The starting design is a nanobody (VHH) that lies across a largely helical surface of its target, a carboxymuconolactone decarboxylase family protein from Alcaligenaceae. All structures and binding outcomes here are a model's predictions, not laboratory measurements.

Starting nanobody: EVQLVESGGGLVQTGGSLRLSCTASGSIFIFKLLGWYRQVPGTQYELVAGITDRGYTNYEDSVKGRFTISRDNAKNTLYLQMNSLKPEDTGMYYCAGYTGDDFSRSWGQGTQVTVSS

Target: MSTLNESEQKKIEALEANYHHVLGFVPDRIHSRITLGVQTAPEMTEGVEKLRAQLLEPAALDLKTSQLMAFGMLLMNLSQAAENHAVAALRAGASVEELQAVAGIAFVFRGIPAINLSGDAIAGALKKIG

A model of the two together, with the target as the first chain:
């Protein structure tokens, strides 16, 4: 692991600003990936973060809608990241009722595991917001 | 481009208070996130406190309950009220804004906060 220089430190901060805006924090795995990427693959890392930010807040969808969709898709993947995107949806103005509705949609296509995960994800998100 | 200028730092004893100001050269409504960042000597830059366009605040765990971020949209100014200061709060403090599509930031000179024992 190489020591970060000032330019690299500022690049990491710039790339992480979207996570602070959307989630209110930077997940440890994201910080690790960005930190490694700035030193080892800076163009790819910047490209990934720029494209991700654009695709999650496109002109056609507001942030609330995008984050509710992300929550549902991550429930389908049974991903631990679902909680982070429940946080993001709440911060963008979604209600718990809207999150629960999205969980119901995921259940139709993925079954009980998705709705079980949603319970943990929504409860955890409410704890982080409160 | 909107420029941000920090002020209000200084030397203070443990337990004291400081209020940092960050004045924008234009409207702060363009920022999805405005934040105070610090570099404690020998460490990385970290977001100490942020405020979103919807009014949500983010605080680093070590400052929760002691620091309060706020903004005055009419004056295009961001504030950080720092209470119960500790020596570990010593560092250079920077104000920065995120517009949603700027992944290259310029950092100003910052304002030094020094907390003596």
């Amino acid at each position: 692991m190489s020591t970060l220089n000032e330019s690299e430190q500022k690049k990491i901060e710039a790339l992480e600003a979207n996570y602070h805006h959307v989630l209110g924090f930077v997940p440890d795995r994201i910080h690790s990936r960005i930190t490694l990427g700035v030193q080892t693959a800076p163009e790819m890392t910047e490209g990934v973060e720029k494209l991700r930010a654009q695709l999650l807040e496109p002109a056609a969808l507001d942030l609330k809608t995008s984050q509710l969709m992300a929550f549902g898709m991550l429930l389908m993947n049974l991903s631990q990241a679902a909680e982070n995107h429940a946080v993001a949806a709440l911060r963008a103005g979604a209600s718990v009722e809207e999150l629960q509705a999205v969980a119901g949609i995921a259940f139709v296509f993925r079954g009980i595991p998705a709705i079980n995960l949603s319970g943990d994800a929504i409860a955890g998100a409410l704890k982080k917001i409160g | 481009e909107v420029q941000l200028v920090e002020s209000g730092g200084g030397l203070v004893q443990t337990g004291g208070s400081l209020r940092l100001s960050c004045t924008a050269s234009g409207s702060i409504f363009i920022f999805k996130l405005l934040g105070w960042y610090r570099q404690v000597p020998g460490t990385q830059y970290e977001l100490v406190a942020g405020i979103t366009d919807r009014g949500y605040t983010n605080y680093e765990d070590s400052v929760k309950g002691r620091f309060t971020i706020s903004r005055d949209n009419a004056k295009n100014t961001l504030y950080l009220q720092m209470n119960s200061l500790k020596p570990e709060d010593t560092g250079m403090y920077y104000c920065a804004g995120y517009t949603g599509d700027d992944f290259s930031r310029s950092w100003g000179q910052g304002t030094q906060v020094t907390v003596s024992s």

Residues are numbered sequentially along each chain, not by an antibody scheme. The binder's framework and CDR3 follow the target from Glu6 to His21, with binder Tyr98 covering target Ala17, Asn18 and His21. In CDR1, Leu33 meets target His20 and His21, and Lys32 forms a salt bridge with target Glu57. CDR2 reaches target Arg91 and Ala92. This design is the first reference, the running best on which each round builds.

## Round 1

What does N58H+F103W do? It makes the nanobody far less likely to bind, by the model. In the reference, Asn58 hydrogen-bonds to target Arg91 and the backbone of His20, while Phe103 rests against target Leu15, Lys50 and Ala53. The variant cannot be placed reliably, so broken hydrogen bonds or crowding by tryptophan are only possible causes.

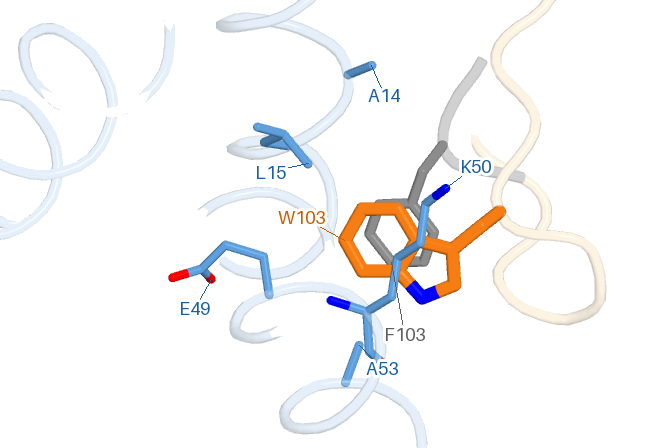
F103W near target Leu15, Lys50 and Ala53, with the old side chain gray, the new one orange and target residues blue. Throughout, dashed lines are the polar contacts of just the one model drawn; the description keeps to bonds found in a majority of the models.

## Round 2

How does F103V+R105L fare? The model rates this variant more likely to bind, and it becomes the reference. Valine keeps phenylalanine's contacts with target Leu15 and Lys50, exchanging Ala53 for Glu46 and Glu49. Leu105 gives up arginine's salt bridge to target Glu13 but lies against that residue and Ala14. Compact nonpolar side chains may suit these helix faces, though neither mutation is tested alone.

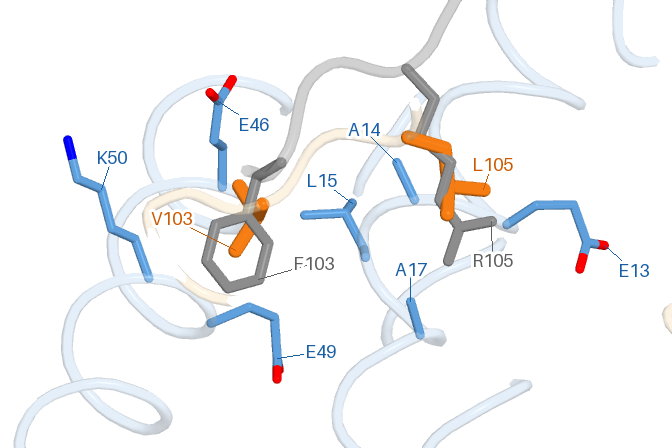
F103V+R105L beside target Glu13, Ala14, Leu15 and Lys50.

## Round 3

What follows from Y56Q+Y98W+L105M? Predicted binding becomes much less likely. The reference's Tyr56 and Tyr98 hydrogen-bond to the target's Leu90 backbone and Asn18, respectively, and its Leu105 covers target Glu13 and Ala14. Replacing all three may disturb too much of the interface, but the model finds no dependable arrangement to inspect.

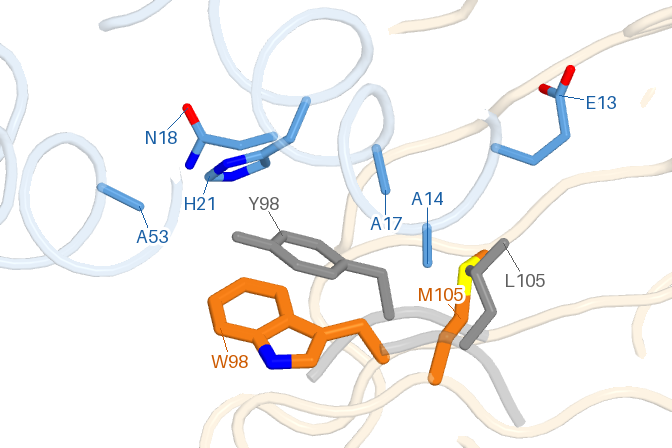
Y98W+L105M overlaid on the reference pose, near target Glu13, Ala14, Asn18 and His21.

## Round 4

How does the model judge T52P+V103A+L105R? It finds the variant far less likely to bind. Pro52 only grazes target His21, which threonine contacted. Ala103 loses valine's place by target Leu15 and Lys50, and Arg105 finds no lasting partner. New contacts, from binder Gln44 to target His31 and binder Tyr56 to target Ile129, suggest that the whole nanobody has shifted.

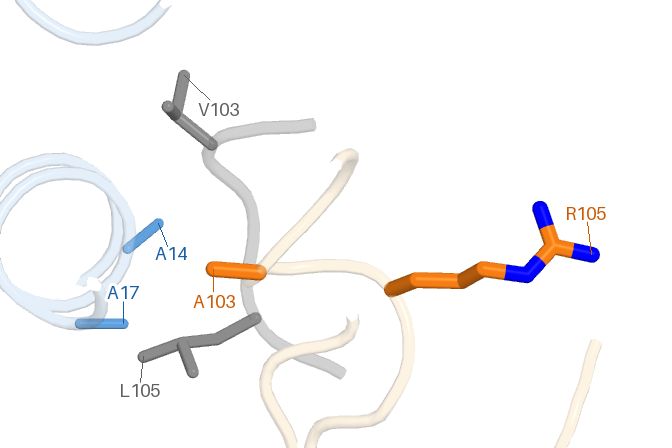
V103A+L105R near target Ala14 and Ala17, with the reference binder overlaid on the new pose.

## Round 5

What happens with T52N+D53L+V103E? The modelled chance of binding drops sharply. In the reference, Thr52 touches target His21 and binder Asp53 hydrogen-bonds to it, which a leucine side chain cannot do. Glu103 would bring negative charge near target Glu46 and Glu49. Repulsion is plausible, but there is no trustworthy structure to show it.

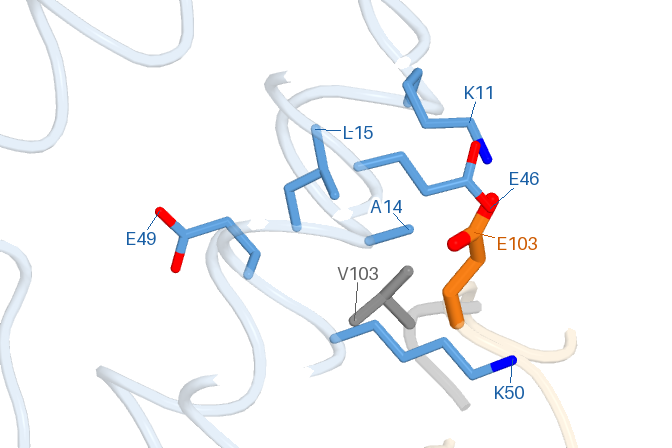
V103E overlaid on the reference pose, among target Leu15, Glu46, Glu49 and Lys50.

## Round 6

Where does T52L+Y98L leave the design? It is less likely to bind, by the model. Leu52 still meets target His21. Leu98 stays against target Ala17 and Asn18 but loses tyrosine's hydrogen bond to Asn18 and its reach to His21. Those losses may outweigh a new contact between binder Asp102 and target Ala53.

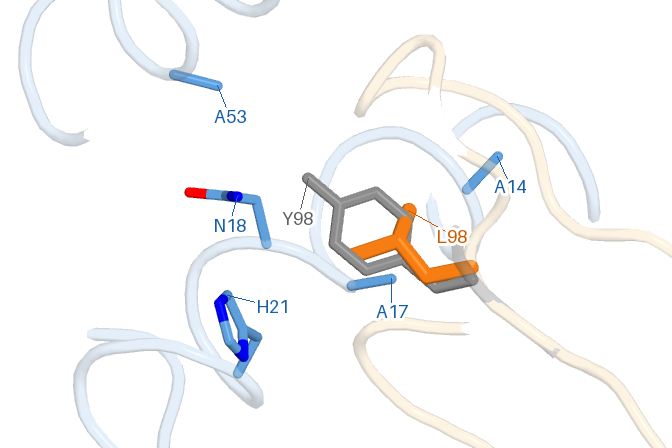
Y98L beside target Ala17, Asn18 and His21.

## Round 7

What is the effect of Y56A+G100L+D101E? Binding is predicted to be more likely, so all three mutations pass into the new reference. Neither Gly100 nor Asp101 had a stable partner. Now Leu100 lies against target Ala53, Gln54 and Glu57, and the backbone of Glu101 hydrogen-bonds to target Gln54.

Ala56 gives up tyrosine's bond to the target's Leu90 backbone and most of its contact with Arg91, but the backbone of binder Thr57 now bonds to that arginine. Binder Asn58 moves its backbone partner from target His20 to Gly24. The broader CDR3 footprint plausibly drives the gain, though the three effects cannot be separated.

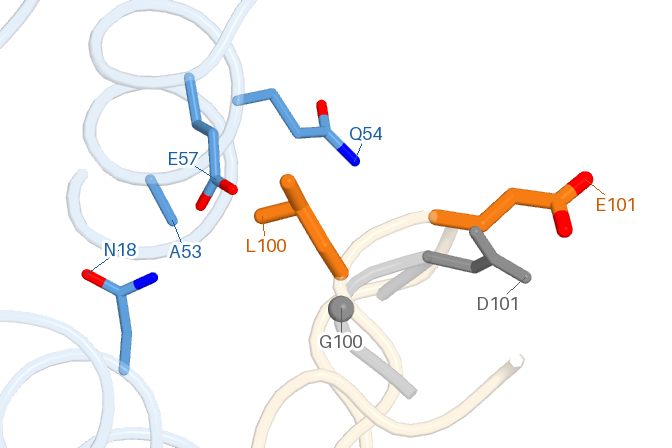
G100L+D101E beside target Ala53, Gln54 and Glu57.

## Round 8

How does R54F+Y98R+E101D compare? The model considers it less likely to bind than the reference. Phe54 adds contacts with target His21 and Leu63 but drops the hydrogen bond to the Ala92 backbone. Arg98 loses the bond to target Asn18 and the contact with His21, while Asp101 lacks the backbone bond to target Gln54. The added nonpolar contact apparently does not compensate.

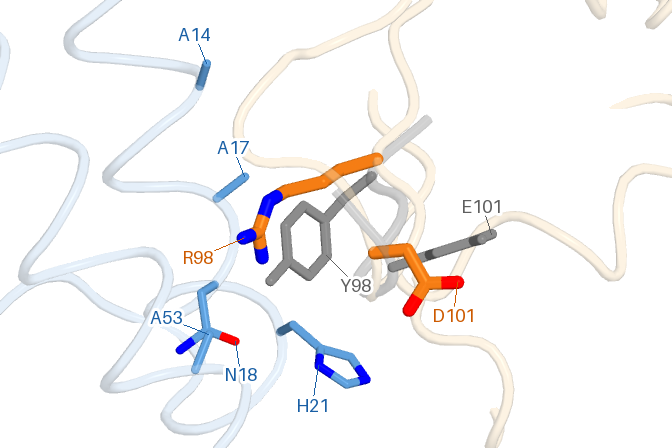
Y98R+E101D with target Ala17, Asn18, His21 and Ala53.

## Round 9

What comes of L33D+T52S+Y98R? By the model, binding is far less likely. Leu33, Thr52 and Tyr98 of the reference all converge on target His21. Burying new charges there may be costly, although the variant's placement is too uncertain to yield contacts.

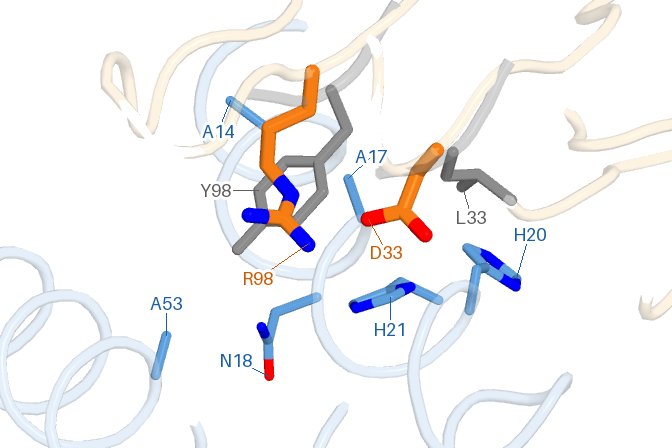
L33D+Y98R overlaid on the reference pose, near target Asn18, His20 and His21.

## Round 10

What does R54D+L105Y change? It greatly lowers the predicted likelihood of binding. The shorter Asp54 loses arginine's hold on target Ala92, including the backbone hydrogen bond. Tyr105 still covers target Ala14 and Ala17 but no longer Glu13. Either loss could matter, and binder Asn58 also switches hydrogen-bond partners.

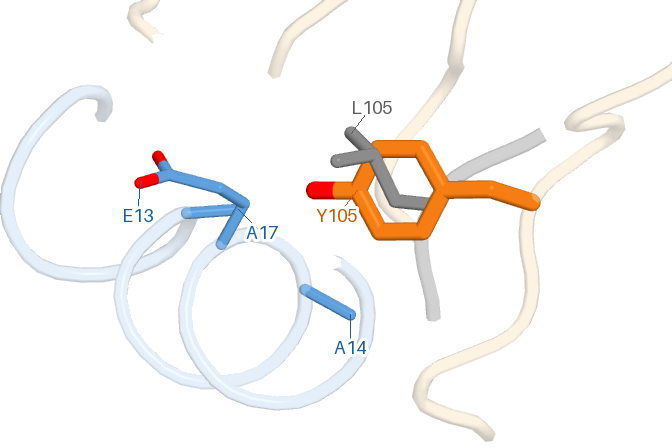
L105Y beside target Glu13, Ala14 and Ala17.

## Round 11

How does T57Y+Y98L+L100N turn out? This nanobody is much less likely to bind, according to the model. Tyr57 preserves the backbone bond to target Arg91, but Leu98 again loses target His21 and the bond to Asn18. Polar Asn100 abandons leucine's patch on target Ala53, Gln54 and Glu57. Binder Arg54 also lets go of target Ala92, suggesting a widespread loosening.

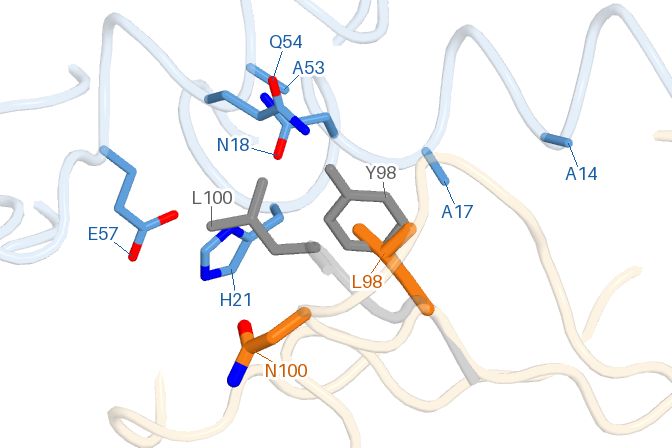
Y98L+L100N with target Asn18, His21, Ala53, Gln54 and Glu57.

## Round 12

What about T57W+L100F? The prediction is that it is less likely to bind. Trp57 retains the bond to target Arg91, which uses the binder's backbone. Phe100 meets target Ala53 and Glu57 but misses Gln54, and binder Glu101 loses its bond there too. A flat ring may fit this helix less well than branched leucine.

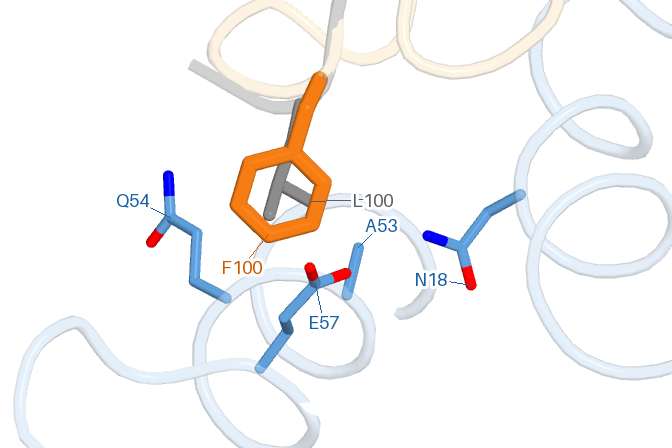
L100F beside target Ala53, Gln54 and Glu57.

## Round 13

What does the model make of L33S+L105W? It judges binding far less likely and cannot settle on a complex. Serine offers less surface than Leu33 presents to target His20 and His21, while tryptophan may be too bulky for leucine's place over target Glu13, Ala14 and Ala17. Both explanations are inferred from the reference.

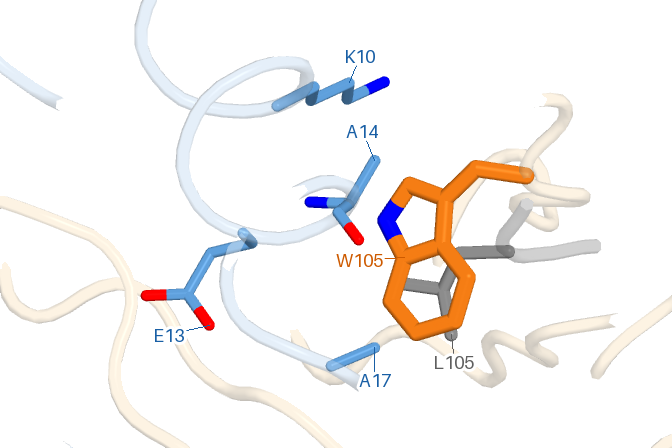
L105W near target Lys10, Glu13, Ala14 and Ala17.

## Round 14

How does the design respond to T52I+A56D? Its computed chance of binding falls. Ile52 touches target His21 as threonine did, and Asp56, like alanine, only brushes target Arg91, so the direct contacts explain little. The cost may lie nearby: binder Leu33 leaves target His20, and binder Thr57 and Asn58 lose their bonds to target Arg91 and Gly24.

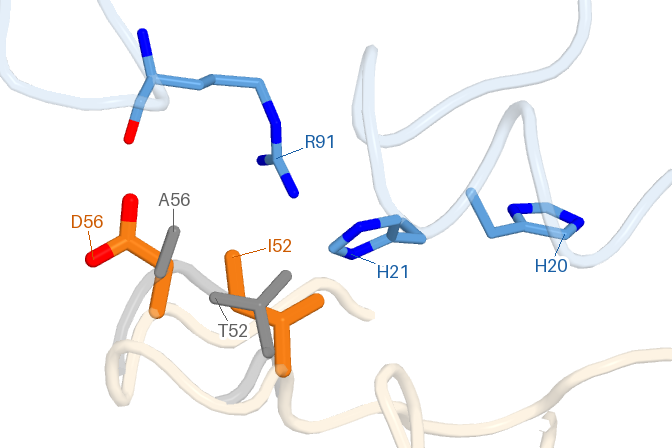
T52I+A56D with target His20, His21 and Arg91.

## Round 15

What results from Y98H+D102Y+V103A? The variant is far less likely to bind, by the model. His98 keeps the hydrogen bond to target Asn18 but not the contact with His21. Ala103 retains target Lys50 while losing Ala53 and Gln54, and Tyr102, like aspartate, hardly engages. Binder Leu100 and Glu101 also release target Gln54, so the smaller side chains at 98 and 103 may leave CDR3 poorly supported.

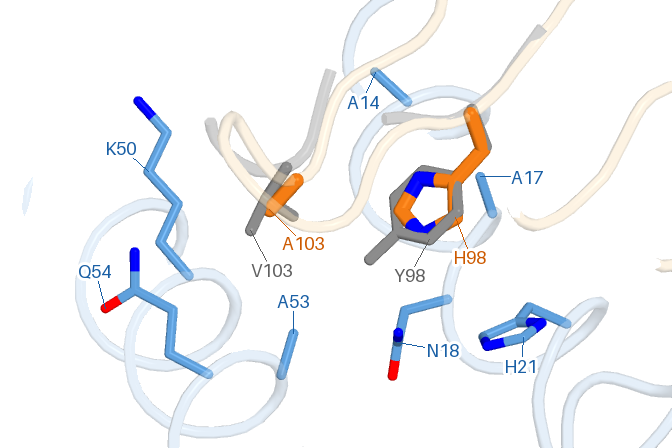
Y98H+V103A with target Asn18, His21, Lys50 and Gln54.

## Round 16

What if V103F+L105R restores two starting residues? Binding becomes much less likely in the model. Phe103 reaches target Leu15 at the expense of Gln54, which binder Leu100 and Glu101 also lose. Arg105 touches only target Ala14, without recovering its salt bridge. As in round 2, the valine and leucine pair is favored, here perhaps because it lets the neighboring loop residues settle.

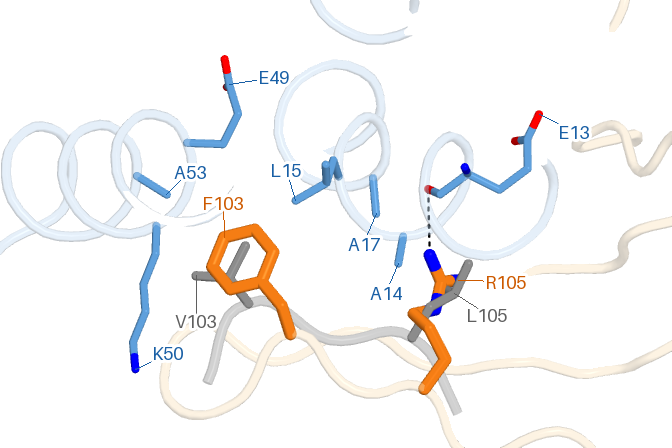
V103F+L105R beside target Glu13, Ala14, Leu15 and Lys50.

## Round 17

How does Y98I+L105I perform? The model makes it far less likely to bind and offers no reliable placement. Isoleucine cannot reproduce Tyr98's ring or its hydrogen bond to target Asn18. At 105 it branches closer to the backbone than leucine, possibly spoiling the fit over target Ala14 and Ala17.

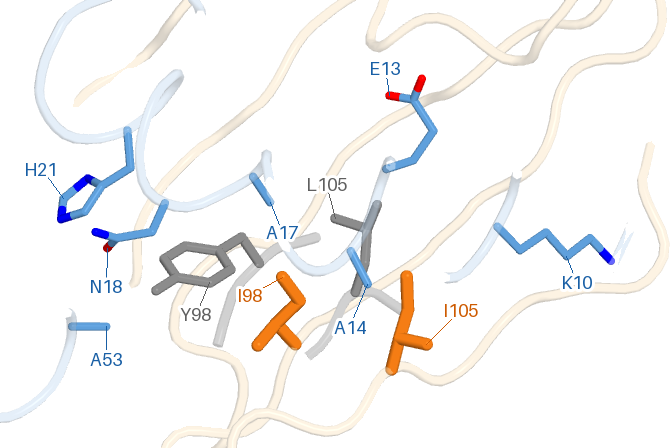
Y98I+L105I overlaid on the reference pose, near target Ala14, Ala17, Asn18 and His21.

## Round 18

What does F29S+D102T bring? The variant is about as likely to bind as the reference, by the model, and the reference stays. Neither residue at 29 holds a target contact, and position 102 only skims target Lys50 before and after. Both sites appear peripheral.

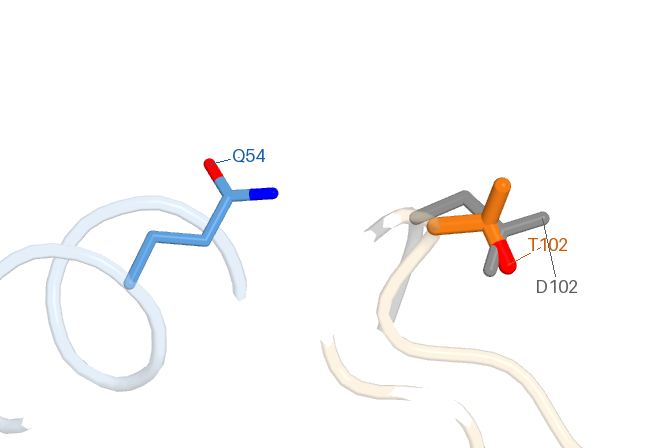
D102T near target Gln54.

## The resulting design

The best design is the one from round 7, carrying Y56A+G100L+D101E+F103V+R105L. The model is confident of its interface and rates it far more likely to bind than the start.

Final sequence: EVQLVESGGGLVQTGGSLRLSCTASGSIFIFKLLGWYRQVPGTQYELVAGITDRGATNYEDSVKGRFTISRDNAKNTLYLQMNSLKPEDTGMYYCAGYTLEDVSLSWGQGTQVTVSS

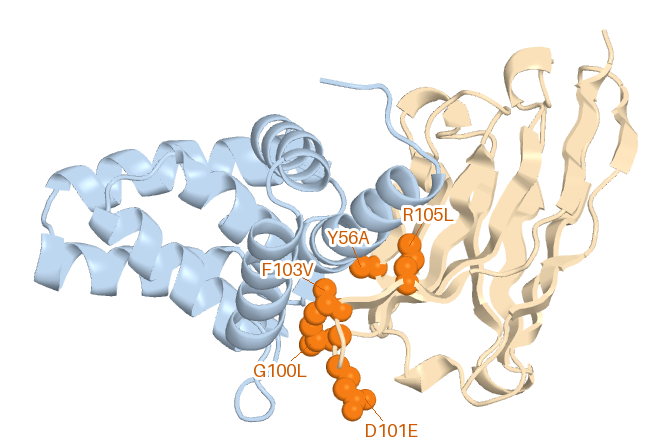
The whole final complex, with the target pale blue, the binder pale orange and side chains that differ from the start as orange spheres.

So what does this target want from a binder? Every round combines mutations, so preferences at single positions are inferences. The predictions favor medium-sized aliphatic side chains in CDR3: Leu100 and Val103 against the target helix bearing Lys50, Ala53 and Gln54, and Leu105 over target Glu13, Ala14 and Ala17. They also favor tyrosine at 98, the only residue there seen both to hydrogen-bond to target Asn18 and to reach His21.

Around that core, the favored design keeps Lys32, Leu33 and Thr52 against target His21, Arg54 on target Ala92, and backbone bonds from Thr57 and Glu101 to target Arg91 and Gln54. Its framework aromatics Tyr37, Tyr45 and Trp107 line the target helix around Glu13, though they are never varied. The predictions discourage combinations that replace Tyr98, put polar residues at 33 or 100, add acids at 54, 56 or 103, shrink 103 to alanine, return arginine to 105, or place aromatic rings at 100, 103 or 105.